Side chains at the interface between a minibinder and YbeY

A phenylalanine projects from one helix of the target, the endoribonuclease YbeY from Pseudomonadota, and the first helix of a 63-residue minibinder closes around it. All the structures here are predicted, and each effect comes from comparing computed interfaces, with nothing measured.

The target sequence is: MKRLRLSYQRACAAEELPPRAAVLRWTRAALLEGEAQVTVRFVDADEGRELNRRFRGKDYATNVLSFVYDLPEEAGLMGDLVLCAPVVAREATEQGKPLAAHYAHLIVHGMLHLQGYDHEDEAQAAEMEALERDVLGRLGFPDPYADEER

The starting binder is: REYTEEEIEEGFKFIKEVIKYLRERGMFFEEDESEDDLNYYVKEILEFMYSIGLKFSDFVKAN

The two are predicted to dock like this:
């Protein structure tokens, strides 16, 4: 029985994408309980901008968009993550992070959104960030929030 | 909280538009679906979201 089913889509020109096996590891590690079916799609800036403009009213490409399909049946979690490859690469360079680490953080972050976590207030943010640190630490990545504290 | 007919109609149209866009890119909906099947899924999603207190815009989240 598969705990998480992954659909992996390359819809961008970028050559340096996390391989399917890595994304599968990261999404499974971020799935806290139950079963899931998730698509992870990597897009270029034109598609990323179009999605963000059409569905969030923001006329720019953002790093990750999460689409949540929580159905009332007990099929488990269903959702899509869309990552804009050029935005992620730019952010990794600007932040001095390995590209793989930045992808892992964003994918884990998106998976937590799909599971109903958010950061609308201080308590929610603390809980979500603690889960992100725990998942990423188990995957061998550094704390994504360490460089933001000074 | 009781939702207005306008809120329900707006939510239905929004979620339907998102799903149609994603389907055109081969995301998640792998089965052939009639317009009636699509309307059914959109209705189920919207009703579930509203039952747990979400707004239709919560269907799409950014970082």
């Amino acid at each position: 029985m598969k705990r998480l089913r992954l659909s992996y889509q390359r819809a961008c020109a970028a050559e340096e994408l996390p391989p399917r096996a890595a994304v599968l590891r990261w999404t499974r590690a971020a799935l806290l309980e139950g079963e899931a079916q998730v698509t992870v799609r990597f897009v270029d800036a034109d598609e990323g901008r179009e999605l963000n403009r059409r569905f969030r009213g923001k006329d720019y490409a953002t790093n990750v968009l999460s689409f949540v399909y929580d159905l009332p049946e007990e099929a488990g979690l269903m959702g899509d993550l869309v990552l804009c490859a050029p935005v992620v690469a730019r952010e990794a360079t600007e932040q001095g992070k390995p590209l793989a680490a930045h992808y892992a953080h964003l994918i884990v972050h998106g998976m937590l959104h799909l599971q109903g976590y958010d950061h609308e207030d201080e308590a929610q943010a603390a809980e979500m960030e603690a889960l992100e640190r725990d998942v990423l630490g188990r995957l061998g990545f550094p704390d994504p929030y360490a460089d933001e504290e000074r | 909280r009781e939702y207005t007919e306008e809120e329900i109609e707006e939510g239905f149209k929004f979620i339907k538009e998102v799903i149609k866009y994603l389907r055109e890119r081969g995301m998640f909906f792998e089965e052939d679906e009639s317009e009636d099947d699509l309307n059914y899924y959109v209705k189920e999603i919207l009703e579930f979201m509203y039952s747990i207190g979400l707004k239709f815009s919560d269907f799409v989240k950014a970082n």

That phenylalanine is Phe55, and the binder meets it with Phe14, Glu17, Val18 and Tyr21. The following loop lays Met27 on the target's sheet, the second helix rests against the target loop from Asp70 to Pro72, and the binder's tail pairs with the backbone of target Ser66 and Val68. Each design is a variant of the current lead, initially this starting binder.

The first design combines Arg25→Tyr with Asp58→Phe and is a far poorer predicted binder. Arg25 forms a salt bridge with target Glu47, which tyrosine cannot reproduce, while Asp58 only grazes target Val68. The variant has no reliable placement on the target, and the two mutations cannot be judged separately.

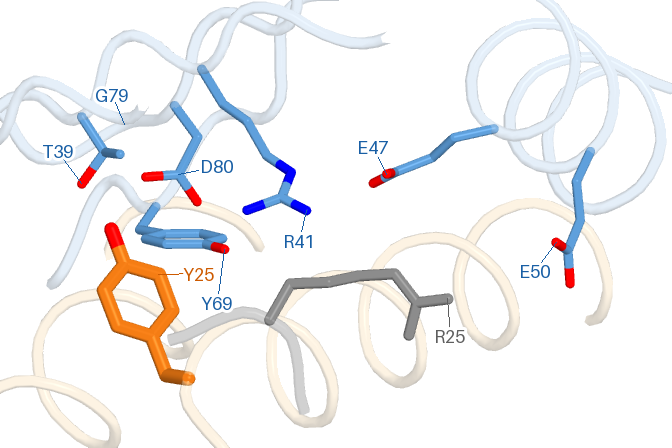
Arg25→Tyr, superposed on the earlier pose near target Arg41, Glu47 and Asp80, with the old side chain gray, the new one orange and target residues blue. Here and below, any dashes link polar atoms that lie close in one sampled model; the text goes by what most predictions agree on, which may be fewer bonds.

Phe48→Arg, in the second helix, is predicted to strengthen binding. The phenylalanine rests on target Asp70 and Pro72. Arginine keeps both contacts, reaches Leu71 as well, and hydrogen-bonds to the Asp70 backbone. A long chain with a polar tip probably suits a loop that offers both nonpolar surface and exposed oxygens. This design becomes the current lead.

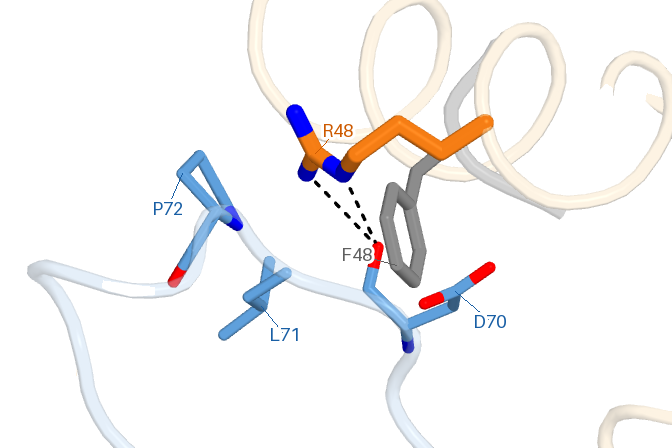
Phe48→Arg beside target Asp70, Leu71 and Pro72.

With Leu22→Phe, the modelled interaction gets much weaker. Leucine reaches from the first helix toward the target's aromatic patch around Phe67, whereas the variant finds no convincing binding mode. I suspect the space is too tight for a larger, rigid ring.

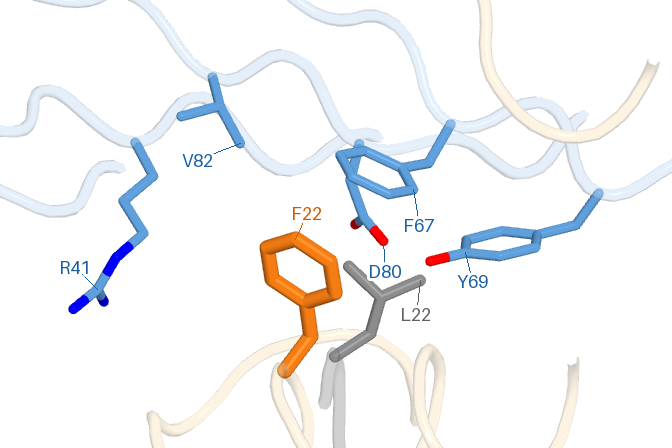
Leu22→Phe with target Phe67, Tyr69, Asp80 and Val82.

Phe14→Arg is strongly disfavored by the calculation. The original ring, in the first helix, lies against target Phe55. With arginine the binder's position is too uncertain to read contacts from, but a charged group is plausibly a poor substitute in an aromatic pair.

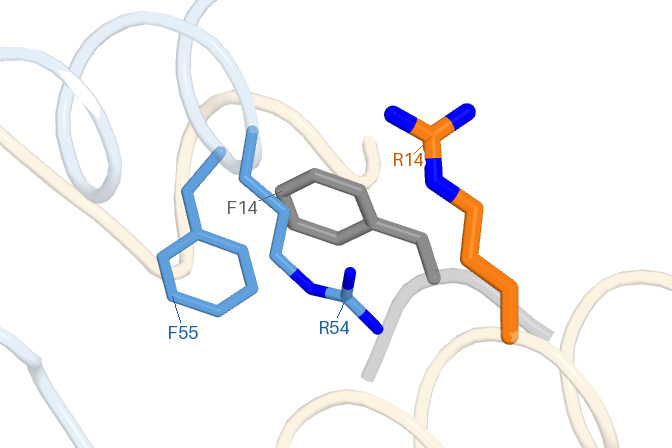
Phe14→Arg near target Arg54 and Phe55.

Together, Met27→Gln and Ala62→Tyr are predicted to weaken binding greatly. Met27 lies across target Thr39, Arg41, Asp80 and Val82, and Ala62, in the binder's strand, sits against target Arg56 with a backbone hydrogen bond to His113. The variant cannot be placed with confidence. Added polarity at the first site or bulk at the second could be responsible.

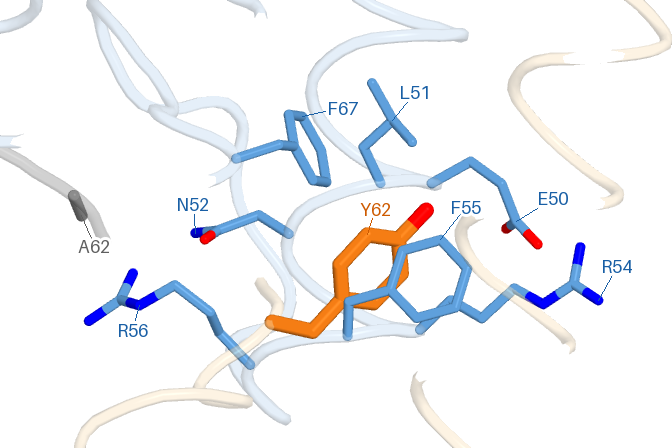
Ala62→Tyr, overlaid on the earlier pose, with target Phe55, Arg56 and Phe67.

The pairing of Gly26→Tyr and Lys61→Phe is computed to be highly unfavorable. Gly26, in the loop, just brushes target Gln9. Lys61 pairs its backbone with target Ser66, touches Val68 and His113, and makes a salt bridge to Asp118. No dependable complex emerges, perhaps because the loop needs glycine's flexibility, perhaps because the strand loses its charge.

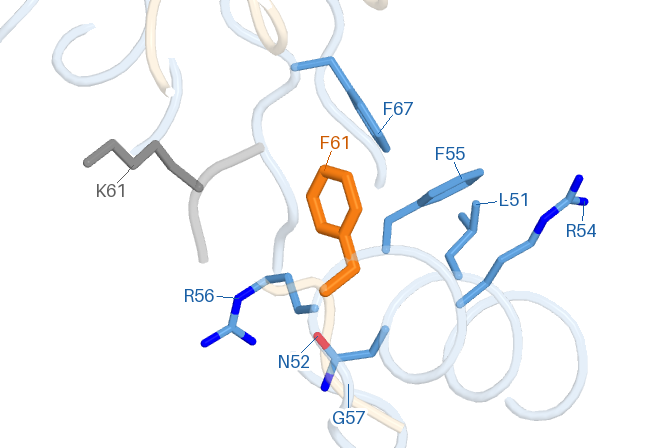
Lys61→Phe, superposed on the earlier pose, with target Phe55, Arg56 and Phe67.

A design carrying Glu30→Pro and Ile52→Lys is a better predicted binder. In the loop, proline touches target Met78 where glutamate has no lasting partner. In the second helix, lysine turns a marginal contact with target Asp70 into a salt bridge, and binder Arg48 now forms one with the same aspartate. Either the packing or the charge pairing may matter, and both mutations pass into the current lead.

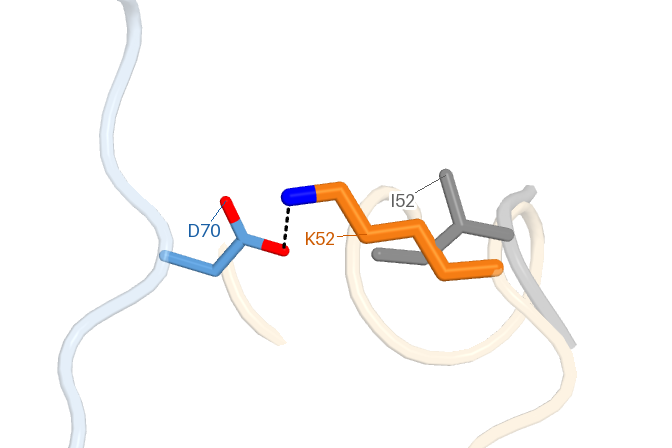
Ile52→Lys next to target Asp70.

Phe29→Lys leaves predicted binding about the same. This loop phenylalanine leans on target Gln37, while lysine only skims Ser7, Gln37 and Met78. Binder Ala62 also loses its backbone hydrogen bond to target His113. Neither contact seems to contribute much here, and the current lead keeps Phe29.

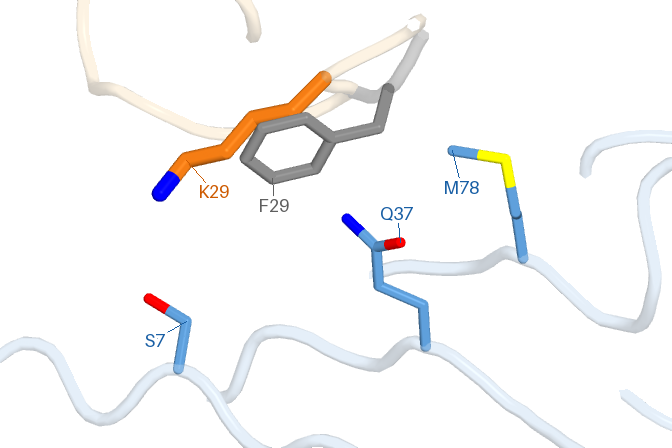
Phe29→Lys with target Ser7, Gln37 and Met78.

The calculation is similarly indifferent to Ile45→Met in the second helix. Both side chains cover target Leu71, and methionine extends to Tyr69, although the bond from binder Ala62 to target His113 again drops out. Either hydrophobic residue appears adequate, and isoleucine stays.

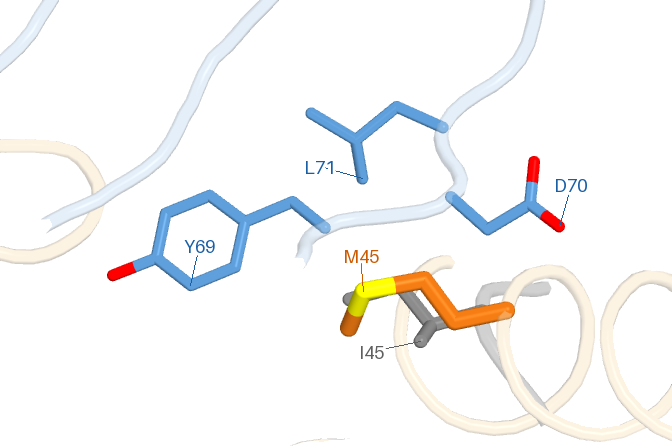
Ile45→Met near target Tyr69, Asp70 and Leu71.

Glu17→Tyr with Arg25→Trp, both in the first helix, gives a much poorer predicted binder. The salt bridge from Glu17 to target Arg54 becomes a hydrogen bond, and tryptophan lies on target Arg41 and Glu47 without arginine's charge pairing to Glu47. Elsewhere, binder Leu22 leaves target Tyr69, and the tail loses some contact with target His109 and His113. The two rings may be disturbing the wider fit.

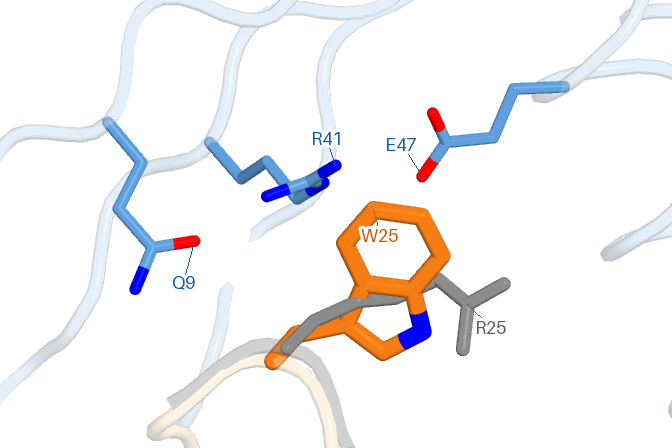
Arg25→Trp with target Gln9, Arg41 and Glu47.

When Asp32→Val and Glu44→Leu are made together, the modelled interaction gets stronger. Loop position 32 has no persistent target contact in either form. Glu44, in the second helix, hardly reaches target Asp70, but leucine settles onto Leu71 and Pro72, and binder Phe29 picks up target Val38. The leucine's hydrophobic packing is the likelier explanation, though no design tests it alone. The current lead takes both mutations.

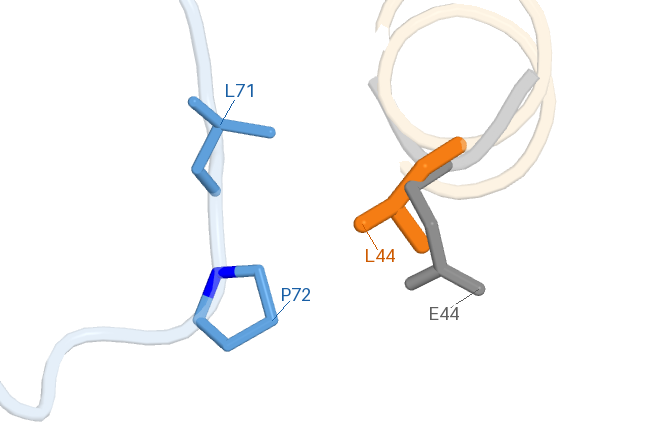
Glu44→Leu beside target Leu71 and Pro72.

Glu17→Gln plus Phe29→His is computed to be roughly neutral. Glutamine gives up the salt bridge to target Arg54 and most of the contact with Phe55. Histidine retains the phenylalanine's packing and adds hydrogen bonds to target Gln37, Thr39, Asp80 and the Gly79 backbone. A loss and a gain may cancel, or both may be small. Neither mutation is kept.

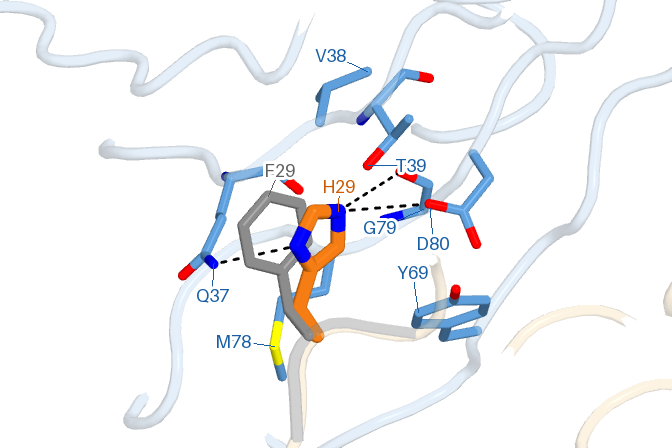
Phe29→His among target Gln37, Thr39, Met78, Gly79 and Asp80.

Combining Glu17→Trp and Arg25→Lys is heavily disfavored by the calculation. Tryptophan rests on target Arg54 but loses the salt bridge and the Phe55 contact. Lysine preserves the salt bridge to target Glu47, although binder Tyr21 no longer hydrogen-bonds to that glutamate. Both designs with an aromatic residue at 17 fare badly, which casts suspicion there, but both also alter position 25.

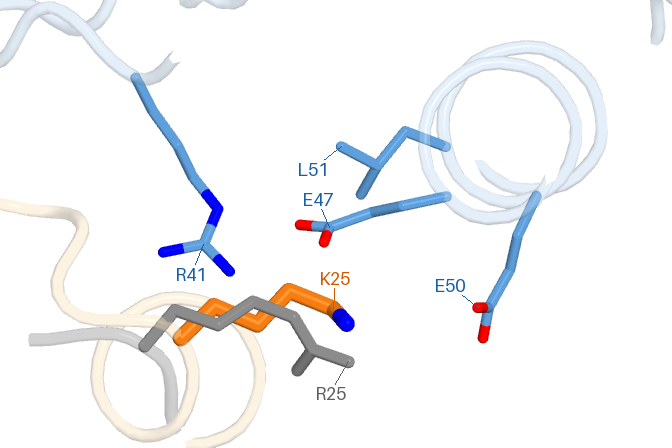
Arg25→Lys with target Arg41, Glu47, Glu50 and Leu51.

Leu22→Arg is predicted to weaken binding sharply. Arginine abandons target Phe67 for a hydrogen bond to Tyr69 and a salt bridge to Asp80, while binder Phe28, Phe29 and Leu44 lose their contacts with target Tyr69, Val38 and Leu71, respectively. The new polar bonds apparently cannot repay the lost packing. Taken with the phenylalanine variant, this suggests that position 22 needs leucine's size as well as its hydrophobicity.

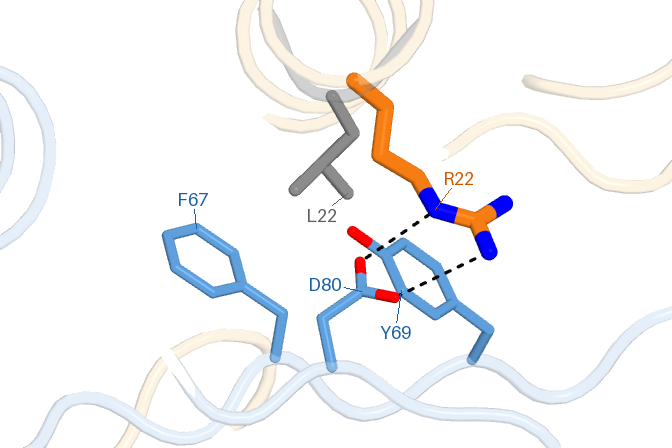
Leu22→Arg with target Phe67, Tyr69 and Asp80.

Phe14→Val makes a poorer predicted binder. Valine is hydrophobic, but it does not maintain the ring's contact with target Phe55 or find another partner. The position seems to require reach as well as a nonpolar surface.

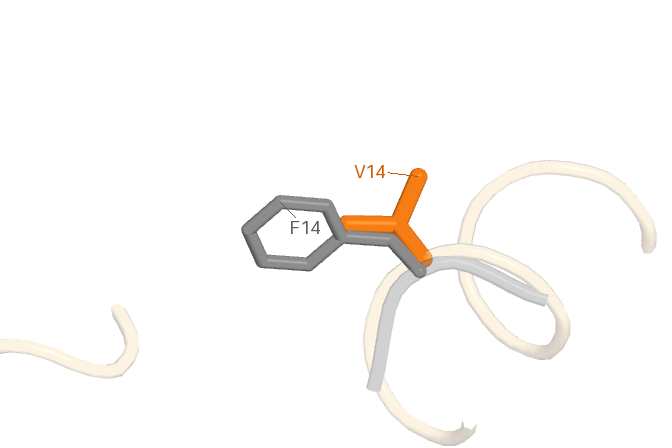
Phe14→Val, with the old binder overlaid on the new pose and no target residue near enough to draw.

With Val18→Tyr and Phe28→Trp, the modelled interaction becomes far weaker. Tyrosine keeps valine's contacts with target Phe55 and Phe67, adds Tyr69 and hydrogen-bonds to Asp80, while position 28 shifts from target Tyr69 to Gln37. Binder Leu22 comes off target Phe67 as other neighbors rearrange. Despite the added contacts, I read this as crowding, to which either mutation could contribute.

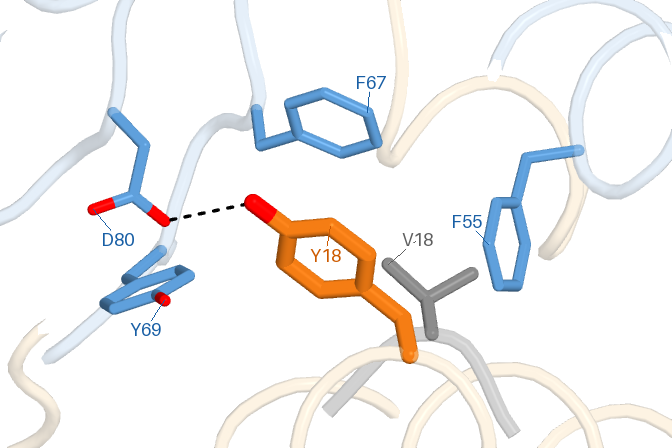
Val18→Tyr among target Phe55, Phe67, Tyr69 and Asp80.

Tyr21→Phe together with Met27→Asn is computed to be unfavorable. Without its hydroxyl, residue 21 still lies along the target helix but cannot hydrogen-bond to Glu47. Asparagine bonds to target Tyr69 and Asp80, yet gives up methionine's coverage of Thr39, Arg41 and Val82, and binder Phe28 and Phe29 change their contacts. The lost hydroxyl and the reorganized loop are both plausible causes.

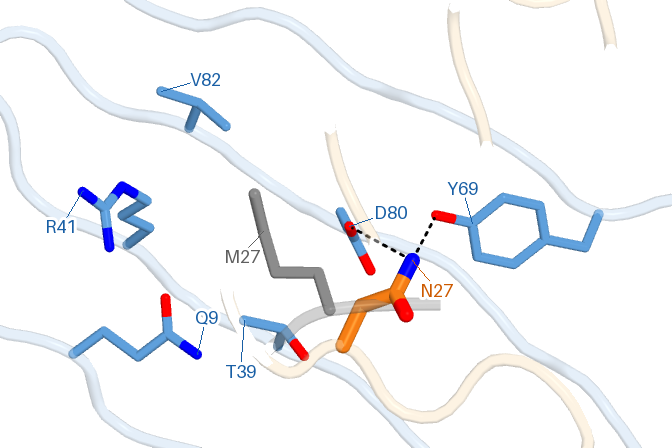
Met27→Asn with target Thr39, Arg41, Tyr69, Asp80 and Val82.

Arg25→Glu makes little difference to predicted binding. Target Arg41 and Glu47 flank this position, so arginine pairs with Glu47 while sitting near a like charge, and glutamate pairs with Arg41 under the same handicap. Reversing the charge seems to exchange one compromise for another, and the current lead retains arginine.

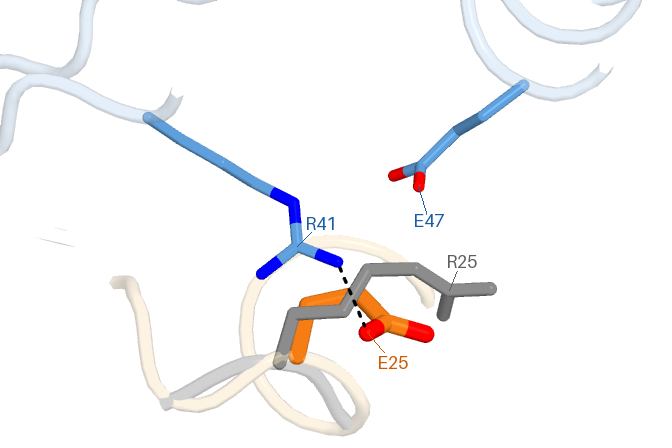
Arg25→Glu with target Arg41 and Glu47.

Met27→Leu is disfavored by the calculation. Leucine touches the same target residues, Thr39, Arg41, Asp80 and Val82, so the local contacts do not explain the result. Farther off, binder Phe14 loses target Phe55, binder Val18 loses target Phe67, and binder Tyr21 moves its hydrogen bond from target Glu47 to Glu50. The branched side chain may change how the first helix sits.

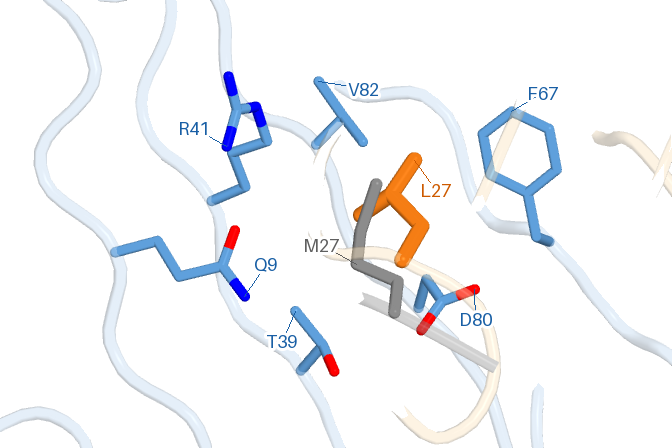
Met27→Leu near target Thr39, Arg41, Asp80 and Val82.

The best design overall carries Glu30→Pro, Asp32→Val, Glu44→Leu, Phe48→Arg and Ile52→Lys. It is a far better predicted binder than the start, and its interface is modelled with confidence.

Its sequence is: REYTEEEIEEGFKFIKEVIKYLRERGMFFPEVESEDDLNYYVKLILERMYSKGLKFSDFVKAN

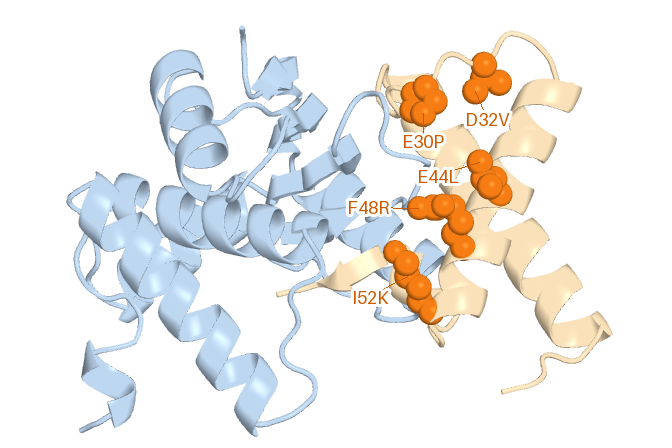
The whole final complex, with the target pale blue, the binder pale orange and the side chains that differ from the start as orange spheres.

The predictions favor a closely fitted hydrophobic face against target Phe55 and Phe67: on the binder, an aromatic ring at 14, a compact valine at 18, tyrosine at 21 and leucine at 22. On the target's sheet they prefer a flexible methionine at binder position 27, with Phe28 beside it on target Tyr69. Along the target loop, they favor positive side chains at binder positions 48 and 52 for Asp70, and aliphatic ones at 44 and 45 for the Leu71 and Pro72 surface, though only the arginine's benefit is shown in isolation. The best design also keeps the backbone pairing of binder Phe59 and Lys61 with target Val68 and Ser66, with the lysine's charge facing target Asp118 and Glu120.

There is some latitude at binder positions 29 and 45, and 25 accepts either arginine or glutamate. The predictions argue against positive charge at 14 or 22, a short side chain at 14, a ring at 22 and even leucine at 27. Less certainly, because the evidence comes from paired mutations, they also discourage large aromatics at 17, 18 and 25. New hydrogen bonds and salt bridges are favored where they add to existing packing, as at 48, but designs that gain them while disrupting the hydrophobic face are poorer predicted binders.